The target is bacterial thioredoxin.

Target sequence: MAVVEITKNNIQEIVESNNMIILDFWATWCAPCRRFAPIFESVAAKHPDVIFGKIDTEAEVELADKFQIKSIPTLMIIKESDIIFSQPGALPEEIFEQIVVKAKEIDMEEVRRENS

Starting minibinder sequence: QRRRYTAIEREYIDLFREIPDEFREFLAEQGHEVEEGEDEDTDEQILEAFGVADIYNSLRRSRVLQ

Backbone model:
């Protein structure tokens, strides 16, 4: 399975067990979210080394609030337990692919040193 | 004269610069305008449009989850 459902019950384990995860915050009423879904799945198939997860913001109100989601869809990347990308809007596939490639290249030791 | 950029800031600027027309169109749909150019002023516009400061605030919250 290329894409997993993420809830308050499994997010901590997924974040702790994986170097990098990519999150799609969505809802069924959101037309741009429905257009982004096939793009998310297509990119996920190209990067099997990364966990791609979807968070239903209607079902996971507290989780969406904790991540300060203000609009949907929102793409979020967590690398080594830290958020490194958060981008509102339904991304075209080319942009999303470039974001994933760049995220893999980020040196988290440098990020944490800069953020201390 | 350009300030020293952080790792995340550099990646966002580089990302925009690699496919600027696509990003400009996407950001315009989000209500953000980035002027033509490859100077410090346009670098700052890119960072503002992506909300990079909010990313650093989110990093602090992620650590609290642990």
């Amino acid at each position: 399975m290329a894409v997993v459902e993420i809830t308050k019950n499994n997010i901590q384990e997924i974040v702790e067990s994986n170097n990098m995860i990519i999150l799609d915050f969505w809802a069924t009423w959101c037309a741009p979210c429905r257009r982004f879904a096939p793009i998310f799945e297509s990119v996920a198939a190209k990067h099997p080394d990364v966990i791609f997860g979807k968070i239903d913001t209607e079902a996971e109100v507290e989780l969406a609030d904790k991540f300060q989601i203000k609009s949907i869809p929102t793409l979020m990347i967590i690398k080594e337990s830290d958020i490194i990308f958060s981008q509102p809007g339904a991304l075209p596939e080319e942009i999303f692919e470039q974001i994933v490639v760049k995220a893999k290249e980020i040196d988290m030791e440098e990020v944490r040193r800069e953020n201390s | 004269q350009r300030r020293r950029y952080t790792a995340i800031e550099r990646e966002y600027i580089d990302l925009f610069r690699e496919i600027p027309d696509e990003f400009r169109e996407f950001l315009a749909e989000q209500g953000h305008e980035v002027e033509e150019g490859e100077d410090e002023d346009t670098d700052e516009q890119i960072l503002e449009a992506f909300g990079v400061a909010d990313i650093y605030n989110s990093l602090r919250r992620s650590r609290v989850l642990q």

Every structure and every effect on binding described here is computed, not measured in an experiment.

The first trial makes the swap L15E in the starting design, which serves as the template, and the variant underperforms in silico. L15, in the binder's first helix, rests against Q98, I99 and K102 of a target helix. With glutamate there, the binder has no reliable placement. The likely cost is putting a charge against nonpolar I99, even with a lysine nearby.

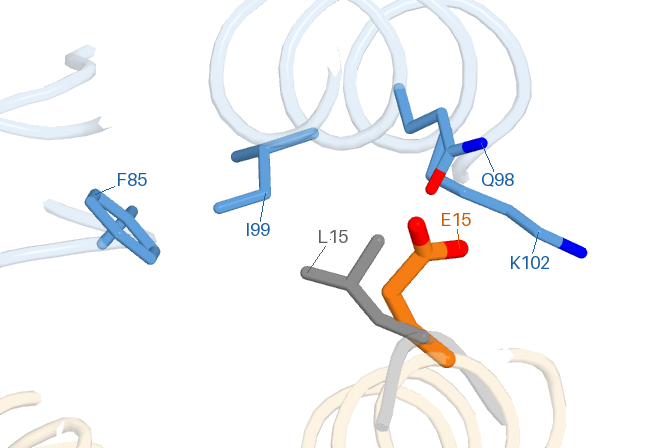
L15E beside target F85, Q98, I99 and K102, with the old side chain in gray, the new one in orange and target residues in blue. Only one of the repeated predictions is pictured each time, with dashes for its possible hydrogen bonds; the description keeps to bonds found in a majority of the models.

With F50E, in the binder's third helix, the modelled interface deteriorates. F50 only grazes target S86 and Q87, yet the variant has no well-defined binding mode. Such light contact does not explain the loss; the ring may instead help hold the binder's own helices together.

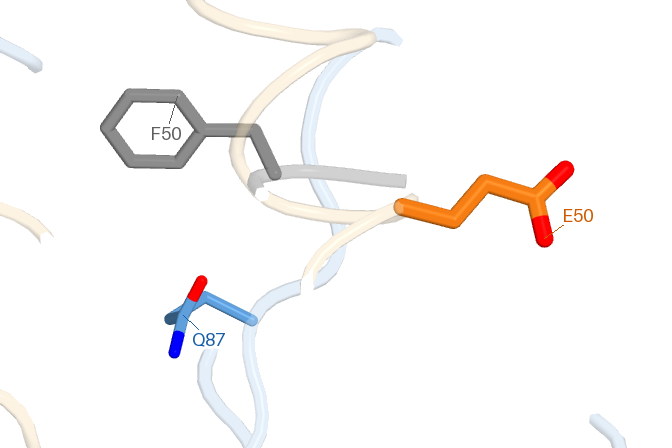
F50E shown with target Q87.

R61S, in the fourth helix, performs about as well as the template in silico and is not kept. The arginine lies against target Q68 and hydrogen-bonds to it, whereas serine makes no lasting contact. Among other shifts, binder R10 gains a salt bridge to target E114, so the bond to Q68 seems either dispensable or easily compensated.

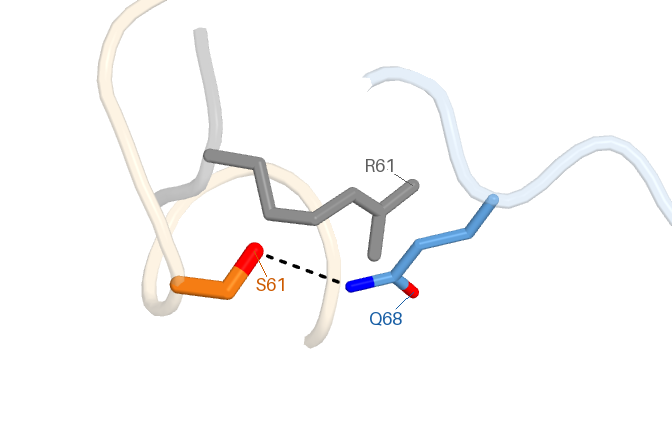
R61S near target Q68, with the old binder laid onto the new pose.

The R10M variant is predicted to bind more weakly. From the first helix, R10 forms a salt bridge with target E110. Methionine is also long and flexible but has no charge, and the binder's position becomes uncertain, which suggests that the charge pairing matters.

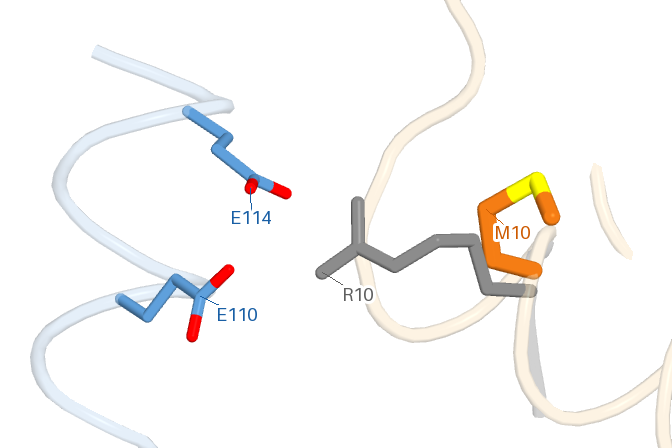
R10M alongside target E110 and E114.

Next, I8W underperforms in silico. This first-helix isoleucine nestles against target I84 and V111, a nonpolar patch where a strand meets a helix. No convincing complex emerges with tryptophan. It is hydrophobic too, so the trouble is probably the size and shape of its double ring.

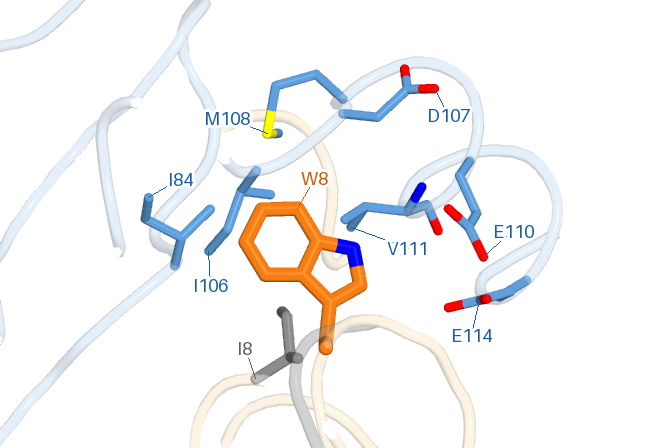
I8W among target I84, I106, E110 and V111, with the variant laid onto the earlier design's pose.

Y56F leaves predicted binding essentially unchanged, and the template stays. Tyrosine and phenylalanine both lean on target N115 from the binder's fourth helix. They differ only by a hydroxyl, which appears to contribute little here.

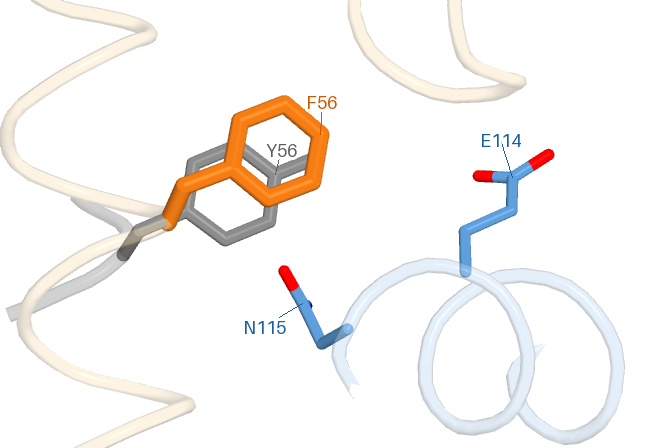
Y56F next to target E114 and N115.

The modelled interface deteriorates with L15G. Glycine removes the side chain that meets target Q98, I99 and K102, and the binder cannot be placed with confidence. No charge is introduced this time, so lost nonpolar packing could explain both this result and L15E. Glycine may also loosen the first helix.

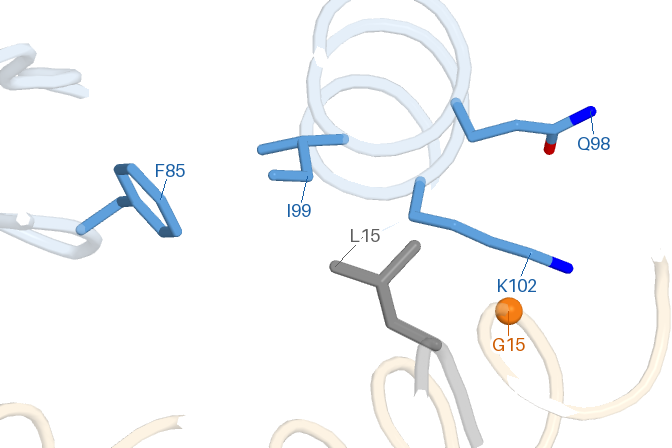
L15G with target F85, Q98, I99 and K102.

L15N is predicted to bind more weakly than the template. Asparagine is close to leucine in size, but it offers a polar amide to target I99 and the carbon stems of Q98 and K102, and the docking is left unresolved. Taken together, the charged, minimal and polar replacements suggest that position 15 needs a hydrophobic side chain.

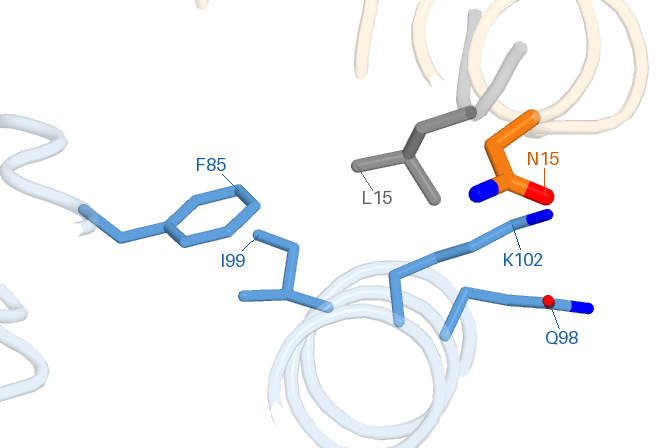
L15N facing target F85, Q98, I99 and K102, with the variant laid onto the earlier design's pose.

T6N, in the loop before the first helix, makes no appreciable difference in silico and is set aside. Asparagine sits against target E114 just as threonine does. Binder R10 gains a salt bridge to that glutamate, while some other contacts lapse, including binder A7 with target E110. The gains and losses may roughly cancel.

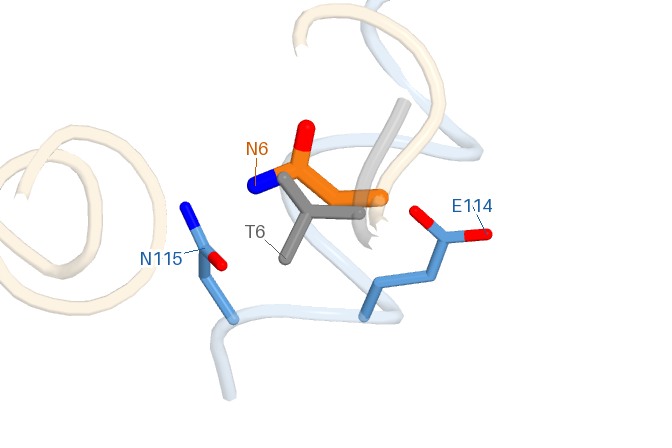
T6N beside target E114 and N115.

In the second helix, F26M underperforms the template in silico. The phenylalanine spreads across target Q87, G89, L91 and I95, where a strand runs through a loop into a helix. With methionine, the complex is poorly defined. A thin, flexible chain probably covers this surface less well than a flat, rigid ring.

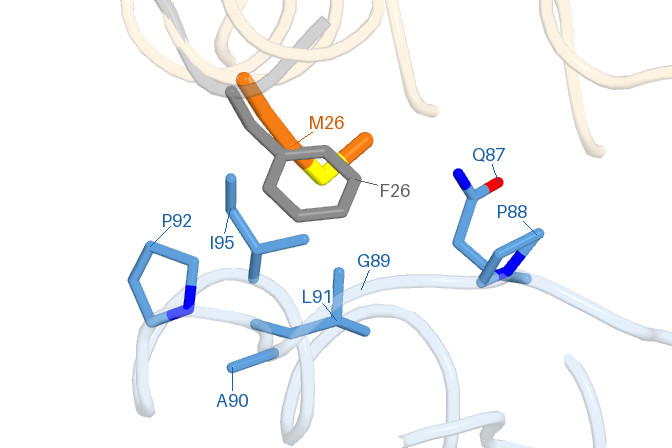
F26M against target Q87 through P92 and I95.

With Y56E, the modelled interface improves, and this variant becomes the template. Tyrosine rests on target N115, whereas glutamate hardly reaches it, so the direct contact does not explain the gain. Nearby, binder L59 trades target I83 for V111, and binder V64 settles onto target F67 and I83. Binder R61 loses its hydrogen bond to target Q68, and binder I19 leaves target E94. Since Y56F is neutral, removing the ring or adding a charge may let this end of the binder sit more favorably.

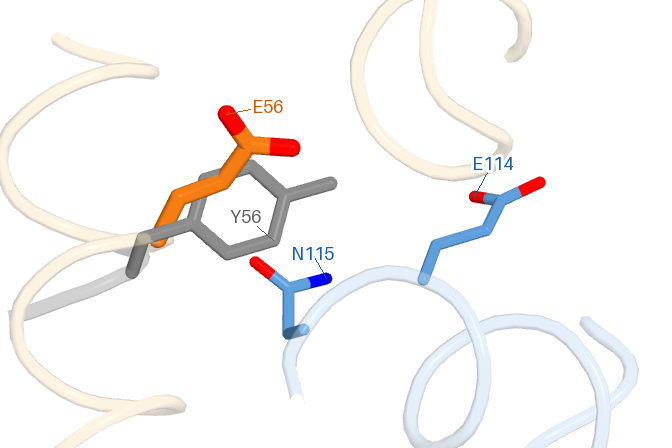
Y56E shown with target E114 and N115.

On the new template, I55Y is predicted to bind far more weakly. I55 projects from the fourth helix onto I84 and F85 of a target strand, and the tyrosine variant finds no dependable fit. A long aromatic side chain with a polar tip is probably too much for the space that isoleucine fills.

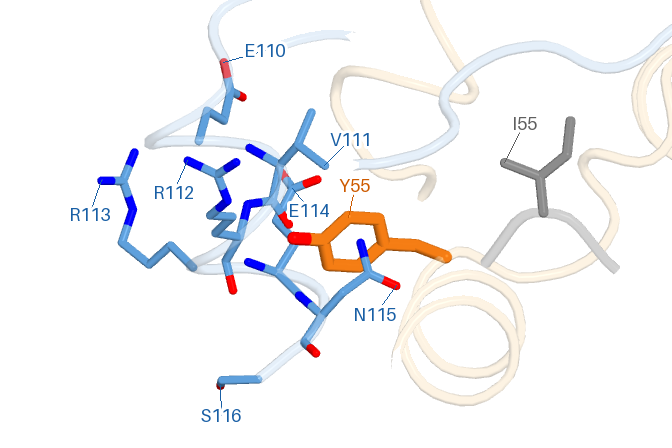
I55Y with target E110 through S116, the variant laid onto the earlier design's pose.

I55T underperforms in silico by a wide margin. Threonine branches like isoleucine, but it is shorter and brings a hydroxyl to nonpolar target I84 and F85. Again the binding mode is uncertain. With a larger and a smaller hydroxyl-bearing residue both faring badly, the site seems to call for a closely fitting hydrocarbon side chain.

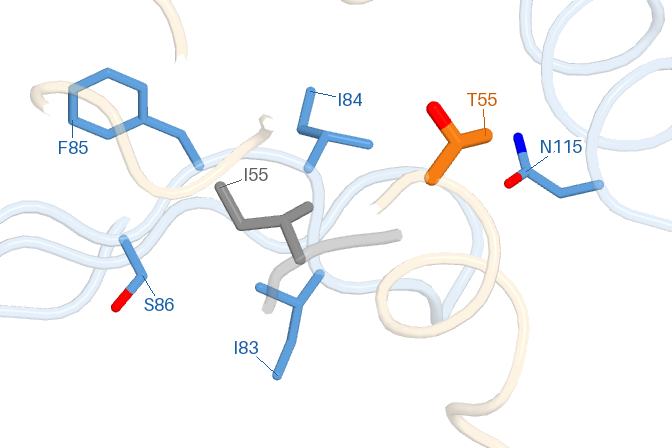
I55T near target I83 through S86 and N115, with the variant laid onto the earlier design's pose.

When T6N is tried on the template carrying Y56E, the modelled interface deteriorates sharply. Here T6 only brushes target E114, yet asparagine leaves the binder without a clear placement. The contacts do not account for so large an effect. The same swap is neutral in the starting design, a reminder that tolerance in one sequence need not transfer to another.

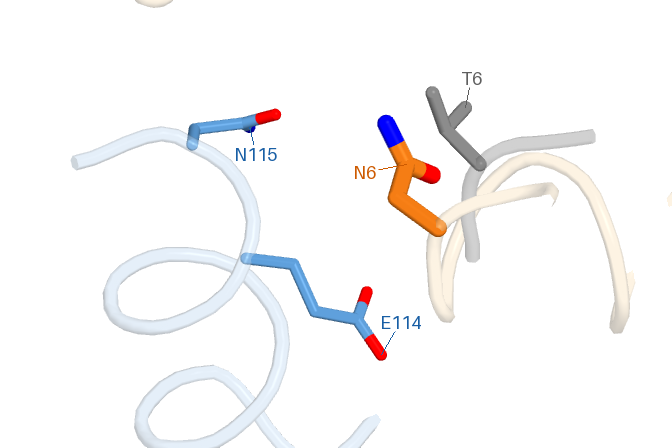
T6N in the vicinity of target E114 and N115.

F23L outperforms the template in silico and is carried forward with Y56E. In the second helix, phenylalanine touches target I95 and I99, while leucine keeps only I95. Binder E22 also ceases to sit close to the like-charged target E94. The smaller side chain may let the helix settle in a way that eases this repulsion while preserving nonpolar contact.

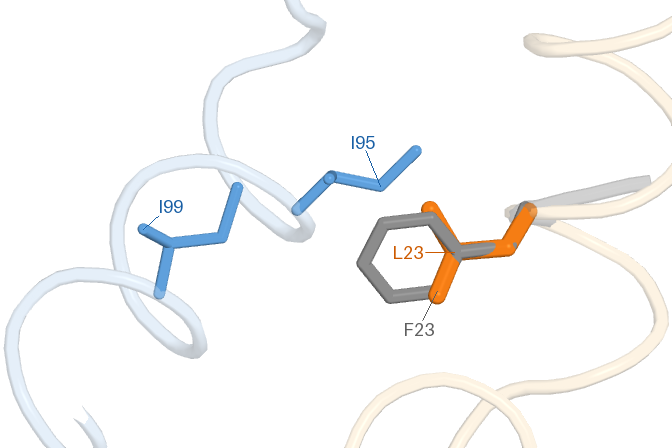
F23L opposite target I95 and I99.

The E11F variant is predicted to bind much more tightly, and the swap joins Y56E and F23L in the template. Before the swap, E11 in the first helix forms a salt bridge with target K102 and lies against I106. Phenylalanine gives up the charge pair and fits among target F85, K102, A103 and I106. This pocket is largely nonpolar, counting the lysine's stem, so burying a ring there is probably worth more than the salt bridge. Binder E18 also comes to rest against target K102.

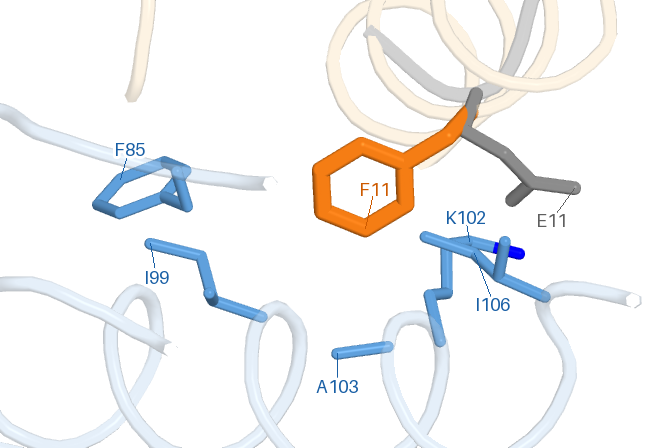
E11F among target F85, I99, K102, A103 and I106.

F26Y comes out roughly level with the template in silico and is not adopted. Phenylalanine now lies on target Q87, G89 and L91. Tyrosine retains the packing on L91 and hydrogen-bonds to the backbone of target P88, while binder F50 gains packing and a backbone hydrogen bond with target Q87. The new bonds may merely offset the lost packing and the cost of taking polar groups out of water. Read alongside F26M, this points to the ring as the useful feature.

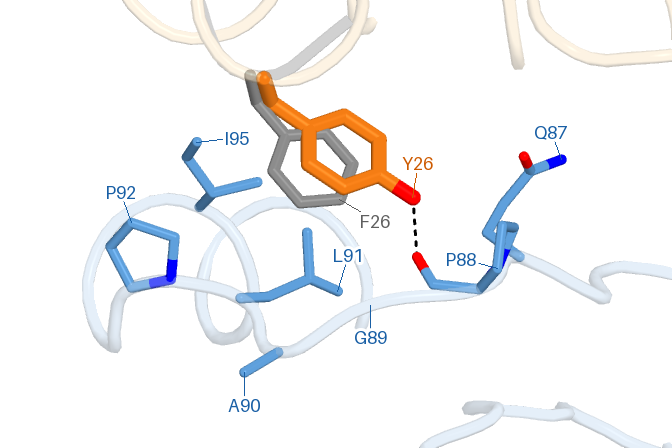
F26Y beside target Q87 through P92 and I95.

With F50Q, the modelled interface deteriorates severely. F50 makes only glancing contact with target Q87, but glutamine yields no trustworthy arrangement of the complex. Glutamine is uncharged, so charge alone cannot explain both this result and F50E. Both swaps remove a hydrophobic ring, which fits a role in supporting the binder's fold, although the target contacts cannot establish that.

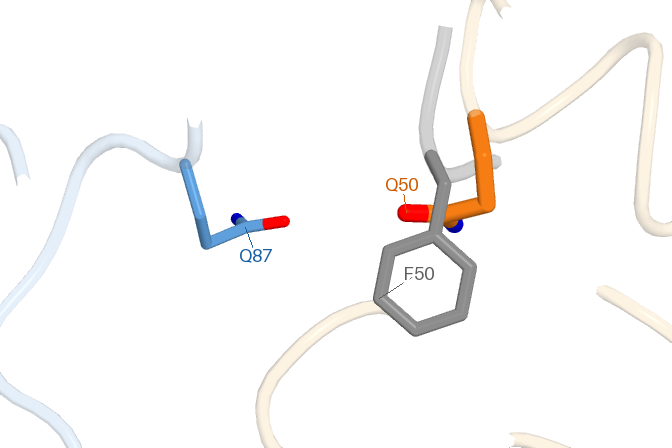
F50Q next to target Q87.

The best design overall carries E11F+F23L+Y56E. It has a confidently modelled interface and is predicted to bind far more tightly than the starting design.

Final sequence: QRRRYTAIERFYIDLFREIPDELREFLAEQGHEVEEGEDEDTDEQILEAFGVADIENSLRRSRVLQ

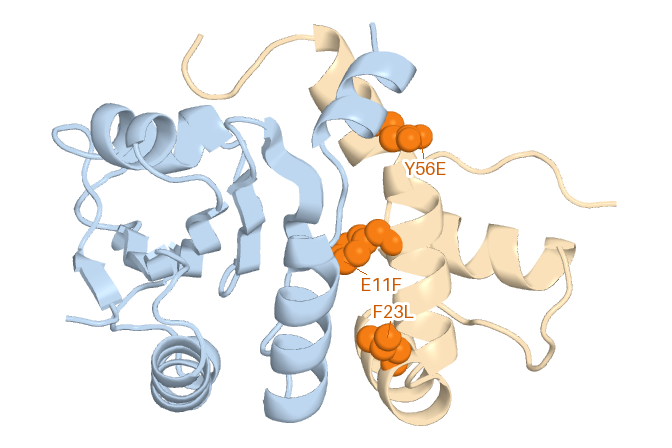
The whole final complex, with the target in pale blue, the binder in pale orange and the side chains changed by E11F+F23L+Y56E as orange spheres.

Against this thioredoxin, the predictions favor well-fitted hydrophobic side chains over the target's I84 and F85 and the neighboring surface from L91 to V111. The binder's first helix carries much of this, with a compact isoleucine at 8, phenylalanine at 11 and leucine at 15. Isoleucine at 55 covers the target strand from the fourth helix. In the second helix, leucine is preferred to phenylalanine at 23, while 26 favors an aromatic ring against the target loop around L91.

Around that core, the favored design pairs binder R10 with target E110 and binder E18 with target K102. The predictions also prefer glutamate to an aromatic residue at binder position 56, and favor keeping F50 and T6 despite their modest contacts. They argue against polar residues or glycine at 15, bulky rings at 8 or 55, polar replacements at 50 or 55, and methionine in place of the charge at 10 or the ring at 26.